# Mutating an antibody Fv against acyl-coenzyme A thioesterase 13

A lysine projected from a loop of the target, acyl-coenzyme A thioesterase 13, into a cluster of charged antibody side chains. Around it, stretches of helix, strand and loop offered a largely polar surface to the starting antibody Fv. All structures and outcomes described here were computed predictions, and none was confirmed by experiment.

Target sequence: MCKTKFIRSFLDNILKKTNFAQCLQKLQIVSAGNGNCKAELVVSEEHLNIYGLLHGGFTSTLVDAVSTYALLTHEKNNEHKPGVSLNLNITFMKPALSGELITINARTIRVGRTEAFISIDITKNEGKDIIVNGSHIKFIGK

Starting Fv: VH: QVQLVQSGAEVKKPGSSVKVSCKASGGDFSRYYIHWVRQAPGQGLEWIGRILPRSGNANYNQKFKGRATITADKSTSTAYMELSSLRSEDTAVYYCARESLRRADLLDYWGQGTLVTVSS VL: QIQLTQSPSSLSASVGDRVTITCSASSSVSNMYWYQQKPGKAPKAWIYYTSKLESGVPSRFSGSGSGTDYTLTISSLQPEDFATYYCQQYYNNLFTFGGGTKVEIK

Residues were numbered sequentially along each chain, which made the target lysine K26. In the starting model it formed salt bridges with heavy-chain E99 and D105. Each mutant was built on, and compared with, the best design available at that point, termed the reference.

## Heavy-chain N57R

Under heavy-chain N57R, the interface was predicted to become stronger. The original CDR-H2 asparagine hydrogen-bonded to target Q22 and the backbone of target L15. Arginine kept the backbone bond, lay against Q22, and added hydrogen bonds to target N19 and the backbone of target K16. Its length and multiple donor groups probably suited this helix end, where backbone carbonyls tend to be exposed. The mutant became the reference.

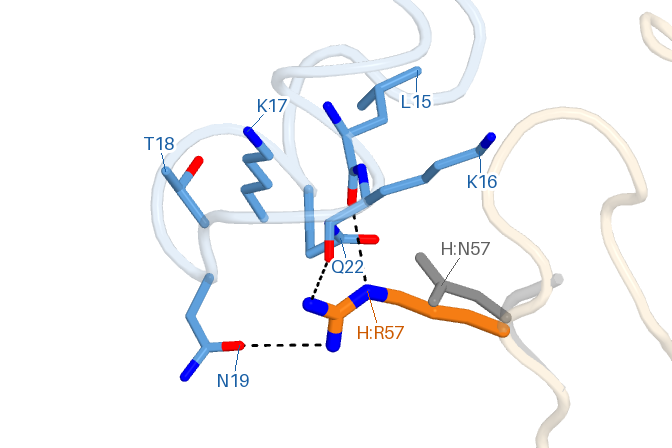
Heavy-chain N57R, with the old side chain in gray, the new one in orange, and target residues including L15, K16, N19 and Q22 in blue. Only one of the repeated predictions is pictured each time, with dashes for its possible hydrogen bonds; the text counts only contacts that most of the models share.

## Heavy-chain S100G

Following heavy-chain S100G, the Fv was expected to bind about as strongly as before. Neither serine nor glycine at this CDR-H3 position engaged the target consistently, so the hydroxyl appeared dispensable. The reference was unchanged.

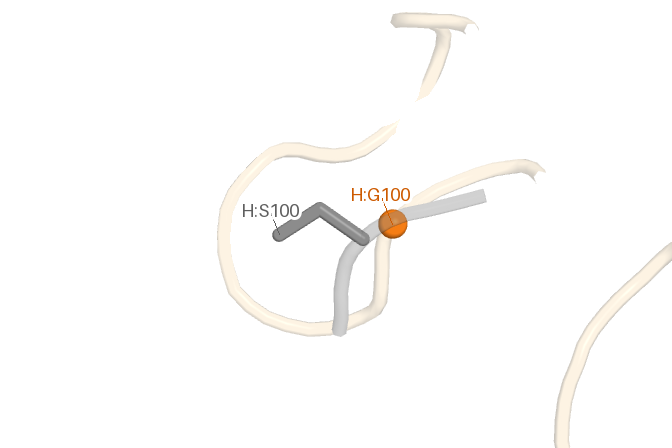
Heavy-chain S100G, with no target residue near enough to be drawn.

## Heavy-chain R31S + Y33F

Set against the reference, heavy-chain R31S + Y33F was predicted to outperform it by a wide margin. In CDR-H1, R31 had hydrogen-bonded to target Q28 but sat near the positive charge of target R8. Serine only grazed Q28 and presumably relieved that repulsion. Phenylalanine gave up the tyrosine's hydrogen bond to target Q25 and rested against both Q25 and K26, whose methylene groups can support an aromatic ring. Elsewhere, heavy-chain A104 lost contact with target V42. The contributions of the two mutations could not be separated, and both were carried forward.

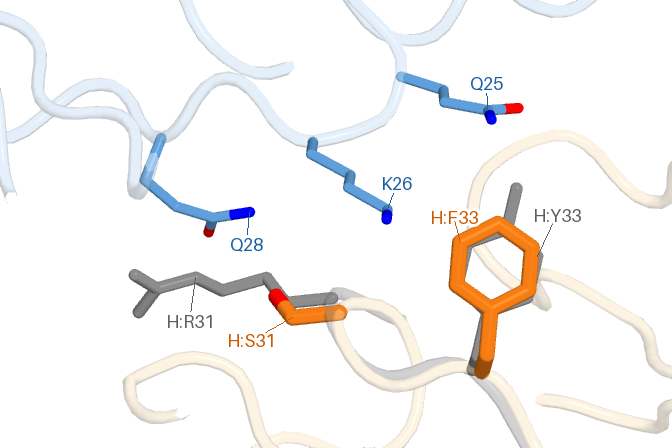
Heavy-chain R31S + Y33F beside target Q25, K26 and Q28.

## Heavy-chain F33W + S55M

On evaluation, heavy-chain F33W + S55M was computed to bind far more weakly than the reference. Heavy-chain F33 had lain against target Q25 and K26, and heavy-chain S55 against target L15. The mutant could not be placed reliably on the target, leaving its contacts unknown. Both replacements were larger, so crowding was plausible, but neither could be singled out. They were discarded.

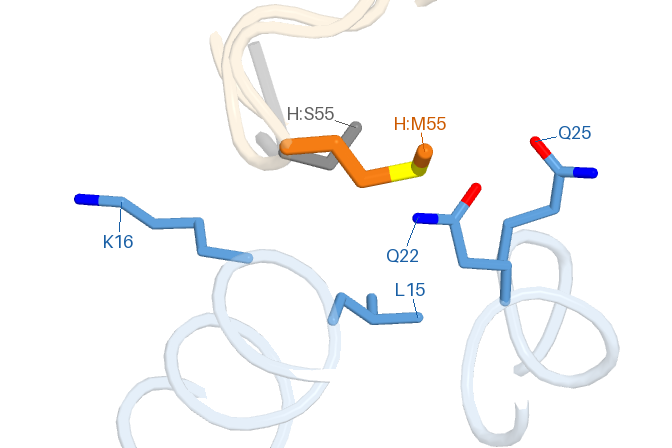
Heavy-chain S55M near target L15, K16, Q22 and Q25.

## Heavy-chain R102W with light-chain N31V + Y49Q + Y90E

Heavy-chain R102W with light-chain N31V + Y49Q + Y90E was modelled as a probable impairment, and a large one. In the reference, heavy-chain R102 formed a salt bridge with target E40, light-chain N31 brushed target S98, and light-chain Y49 covered target G99. Light-chain Y90 leaned on target E45 and E46 and hydrogen-bonded to the latter.

No dependable binding geometry emerged for the mutant. Tryptophan could not have preserved the salt bridge, and a glutamate beside the target's acidic pair would likely have been repelled, although neither explanation was tested alone. None of the mutations was kept.

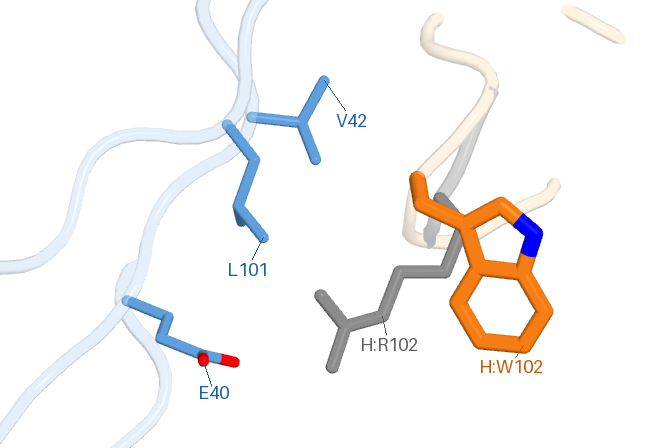
Heavy-chain R102W, superimposed on the earlier design's pose, with target E40, V42 and L101.

## Heavy-chain S55Y

With heavy-chain S55Y, the modelled interface became much weaker. Serine had touched only target L15, whereas tyrosine also reached K16 and Q25 and hydrogen-bonded to the latter. However, heavy-chain R54 traded its contact with target L15 for one with D12, and heavy-chain R57 lost its bond to the L15 backbone. The ring seemed to gain its contacts at its neighbours' expense, and the reference was retained.

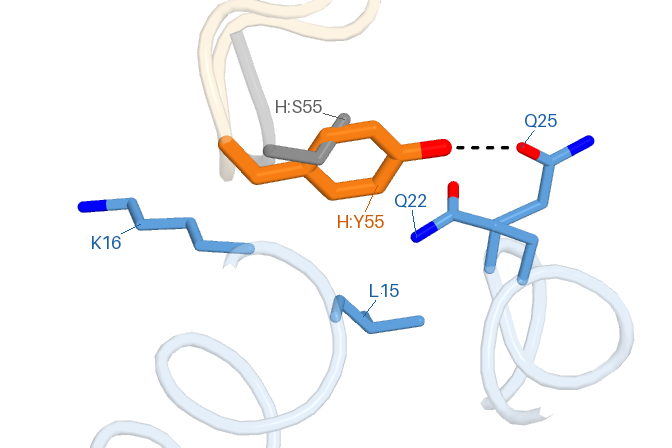
Heavy-chain S55Y among target L15, K16, Q22 and Q25.

## Heavy-chain Y32S + S55A + S100G + L101I

After heavy-chain Y32S + S55A + S100G + L101I, the Fv was predicted to bind more strongly. Positions 32 and 100 made no persistent target contact before or after, and alanine at 55 sat against target L15 as serine had. Leucine at 101 had only skimmed target Q28 and V42, whereas isoleucine settled against Q28.

Nearby, heavy-chain R54 exchanged its salt bridge with target D12 for close packing, heavy-chain D105 pressed against target S44, and the light-chain S30 backbone hydrogen-bonded to target E45. Heavy-chain R57 lost its bond to target N19, and light-chain Y91 its contact with E45. A better fit of the β-branched isoleucine was one possible cause of the gain, but it was not isolated. All four mutations entered the reference.

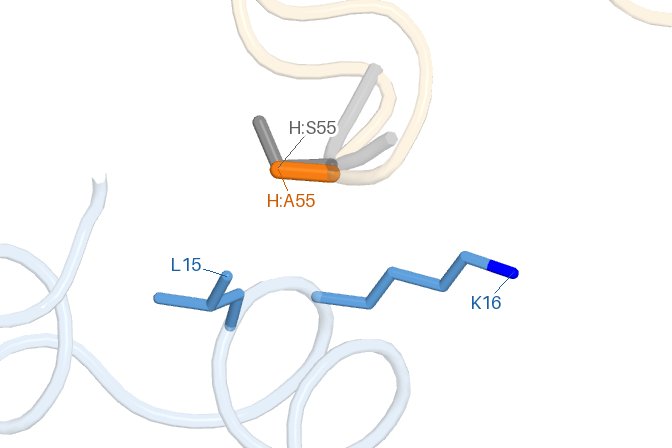
Heavy-chain S55A beside target L15 and K16.

## Heavy-chain R50Q

Compared with the reference, heavy-chain R50Q roughly matched it in predicted binding. The CDR-H2 arginine had stood near the like charge of target K26, and glutamine removed that charge without forming a lasting contact. The acidic heavy-chain residues around K26 may already have offset the repulsion. Arginine was retained.

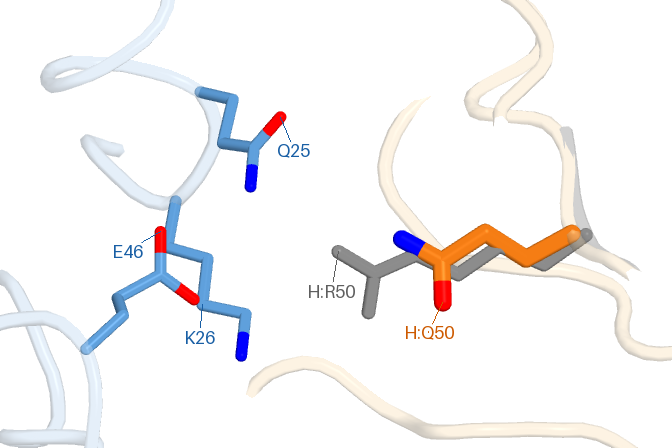
Heavy-chain R50Q with target Q25, K26 and E46.

## Heavy-chain A55S

When evaluated, heavy-chain A55S was expected to bind about as well as the reference. Both small side chains rested on target L15. With serine, heavy-chain R54 returned from packing to a salt bridge with target D12, and heavy-chain R57 regained its bond to target N19. These arrangements appeared nearly equivalent, suggesting that S55A had contributed little to the earlier gain. Alanine stayed.

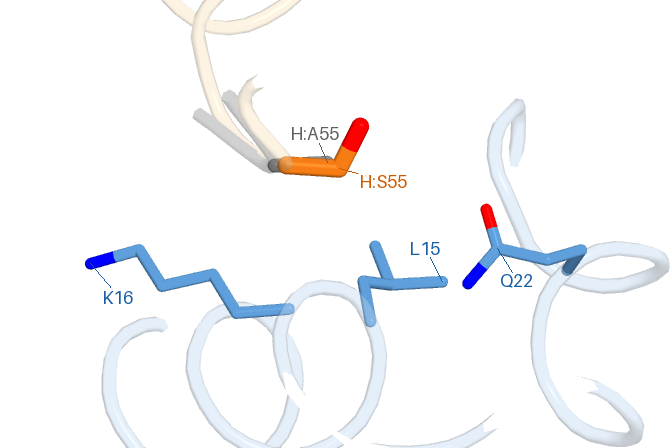
Heavy-chain A55S near target L15, K16 and Q22.

## Heavy-chain F33Y + A55S + R57L + A104P

The prediction for heavy-chain F33Y + A55S + R57L + A104P was a probable large impairment. Tyrosine recovered the hydrogen bond to target Q25, serine made only glancing contacts, and proline added target K26 to the alanine's contacts with V42 and S44. Leucine still met target Q22, but its side chain could not hydrogen-bond to the L15 and K16 backbone.

Heavy-chain R54 regained its salt bridge with target D12, while the links from heavy-chain R102 to target E40 and from light-chain S30 to target E45 disappeared. Lost backbone bonds and a CDR-H3 constrained by proline could each have contributed, as could the restored tyrosine. The set was rejected.

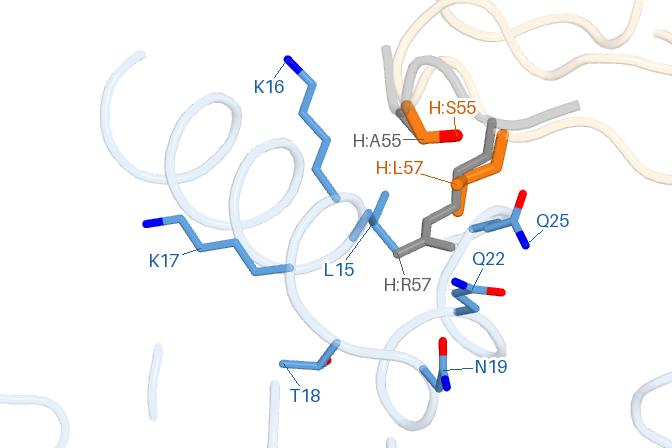
Heavy-chain A55S + R57L with target residues including L15, K16, Q22 and Q25.

## Heavy-chain D105T

Under heavy-chain D105T, the computed interface weakened sharply. Although close to the like charge of target E46, the CDR-H3 aspartate had paired with target K26 and hydrogen-bonded to S44 and the E45 backbone. Threonine maintained none of these contacts. Heavy-chain R54 also lost its bond to the target Q25 backbone, while gaining a salt bridge with D12. A neutral hydroxyl apparently could not replace a carboxylate that both countered the lysine and accepted hydrogen bonds. Aspartate was kept.

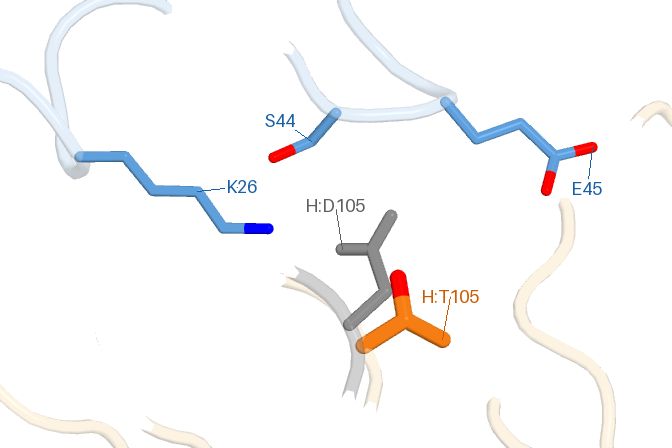
Heavy-chain D105T beside target K26, S44 and E45.

## Heavy-chain A55S + R57L

Following heavy-chain A55S + R57L, the Fv was predicted to bind more weakly. Leucine again lay against target Q22 without the arginine's backbone bonds, and serine merely brushed target L15 and K16. Heavy-chain D105 no longer pressed on target S44, although heavy-chain R54 gained a salt bridge with target D12 and light-chain S30 a hydrogen bond to target E45.

Because A55S alone had been neutral, R57L was the likely cause. The loss was smaller than when heavy-chain F33Y + A104P accompanied this pair, implying a further cost from one or both of those mutations. The reference stood.

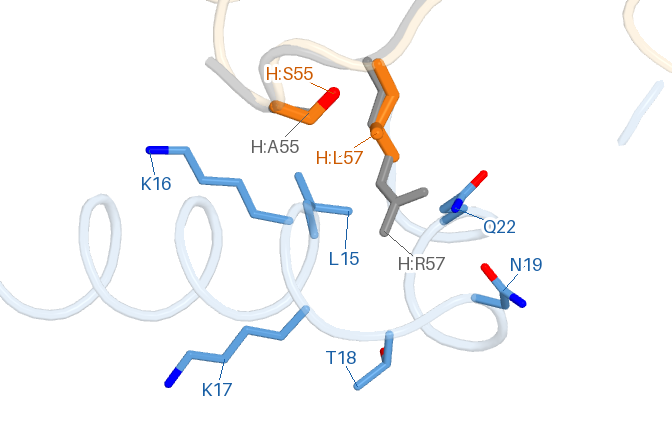
Heavy-chain A55S + R57L with target residues including L15, K16, N19 and Q22.

## Heavy-chain A55Y

Relative to the reference, heavy-chain A55Y was predicted to fall far short. Tyrosine extended the alanine's contact with target L15 to K16 and hydrogen-bonded to Q25. New links joined heavy-chain R54 to target D12 and light-chain N31 to the target S98 backbone. However, hydrogen bonds were lost from heavy-chain R57 to the target K16 backbone, heavy-chain S31 to target Q28, and light-chain Y90 to target E46. As with S55Y, bulk here seemed to disturb the surrounding interface, and the mutation was dropped.

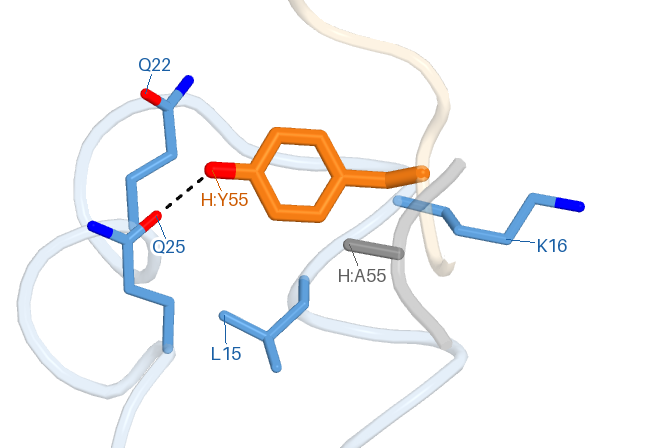
Heavy-chain A55Y among target L15, K16, Q22 and Q25.

## Light-chain S28R

Light-chain S28R probably made no difference to modelled binding. The CDR-L1 serine had only marginal contact with target E45, and arginine found no stable partner despite its complementary charge. The position was perhaps too peripheral to hold a salt bridge, and serine remained.

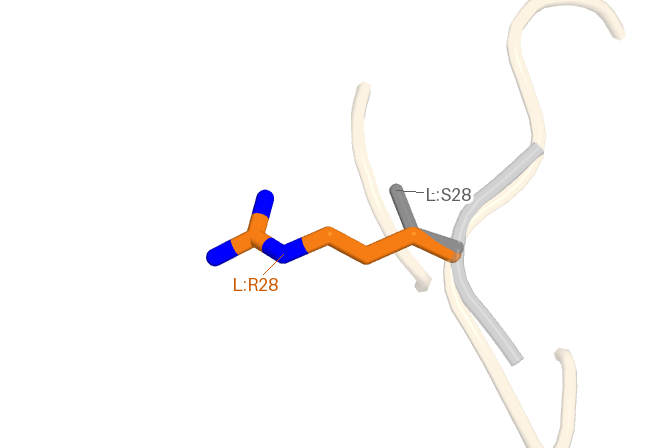
Light-chain S28R, with no target residue close enough to be shown.

## The final design and the preferences of the target

The best design carried heavy-chain R31S + Y32S + Y33F + S55A + N57R + S100G + L101I with an unchanged light chain. Its interface was modelled with confidence, and it was predicted to bind far better than the starting Fv.

Final Fv: VH: QVQLVQSGAEVKKPGSSVKVSCKASGGDFSSSFIHWVRQAPGQGLEWIGRILPRAGRANYNQKFKGRATITADKSTSTAYMELSSLRSEDTAVYYCAREGIRRADLLDYWGQGTLVTVSS VL: QIQLTQSPSSLSASVGDRVTITCSASSSVSNMYWYQQKPGKAPKAWIYYTSKLESGVPSRFSGSGSGTDYTLTISSLQPEDFATYYCQQYYNNLFTFGGGTKVEIK

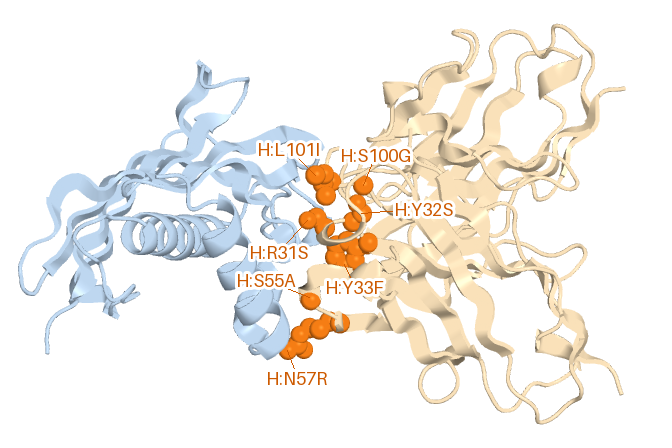
The final complex, with the target in pale blue, the Fv in pale orange, and side chains that differ from the start as orange spheres.

The predictions favored an aspartate at heavy-chain 105 to engage target K26, S44 and E45, and an arginine at heavy-chain 57 to reach the backbone of target L15 and K16. Heavy-chain 55 was best kept small, as alanine or serine. Serine at heavy-chain 31 and phenylalanine at 33 were favored as a pair, and isoleucine at 101, against target Q28, as part of a larger set. The salt bridges of heavy-chain E99 and R102 and the aromatic contacts of light-chain Y49 and Y90 also featured in the final interface, although none was tested alone.

The predictions argued against tyrosine at heavy-chain 55, leucine at 57 and threonine at 105. More broadly, they favored side chains that left the polar contacts around target K26 and the nearby helix end intact over bulkier ones that added contacts of their own while disrupting others.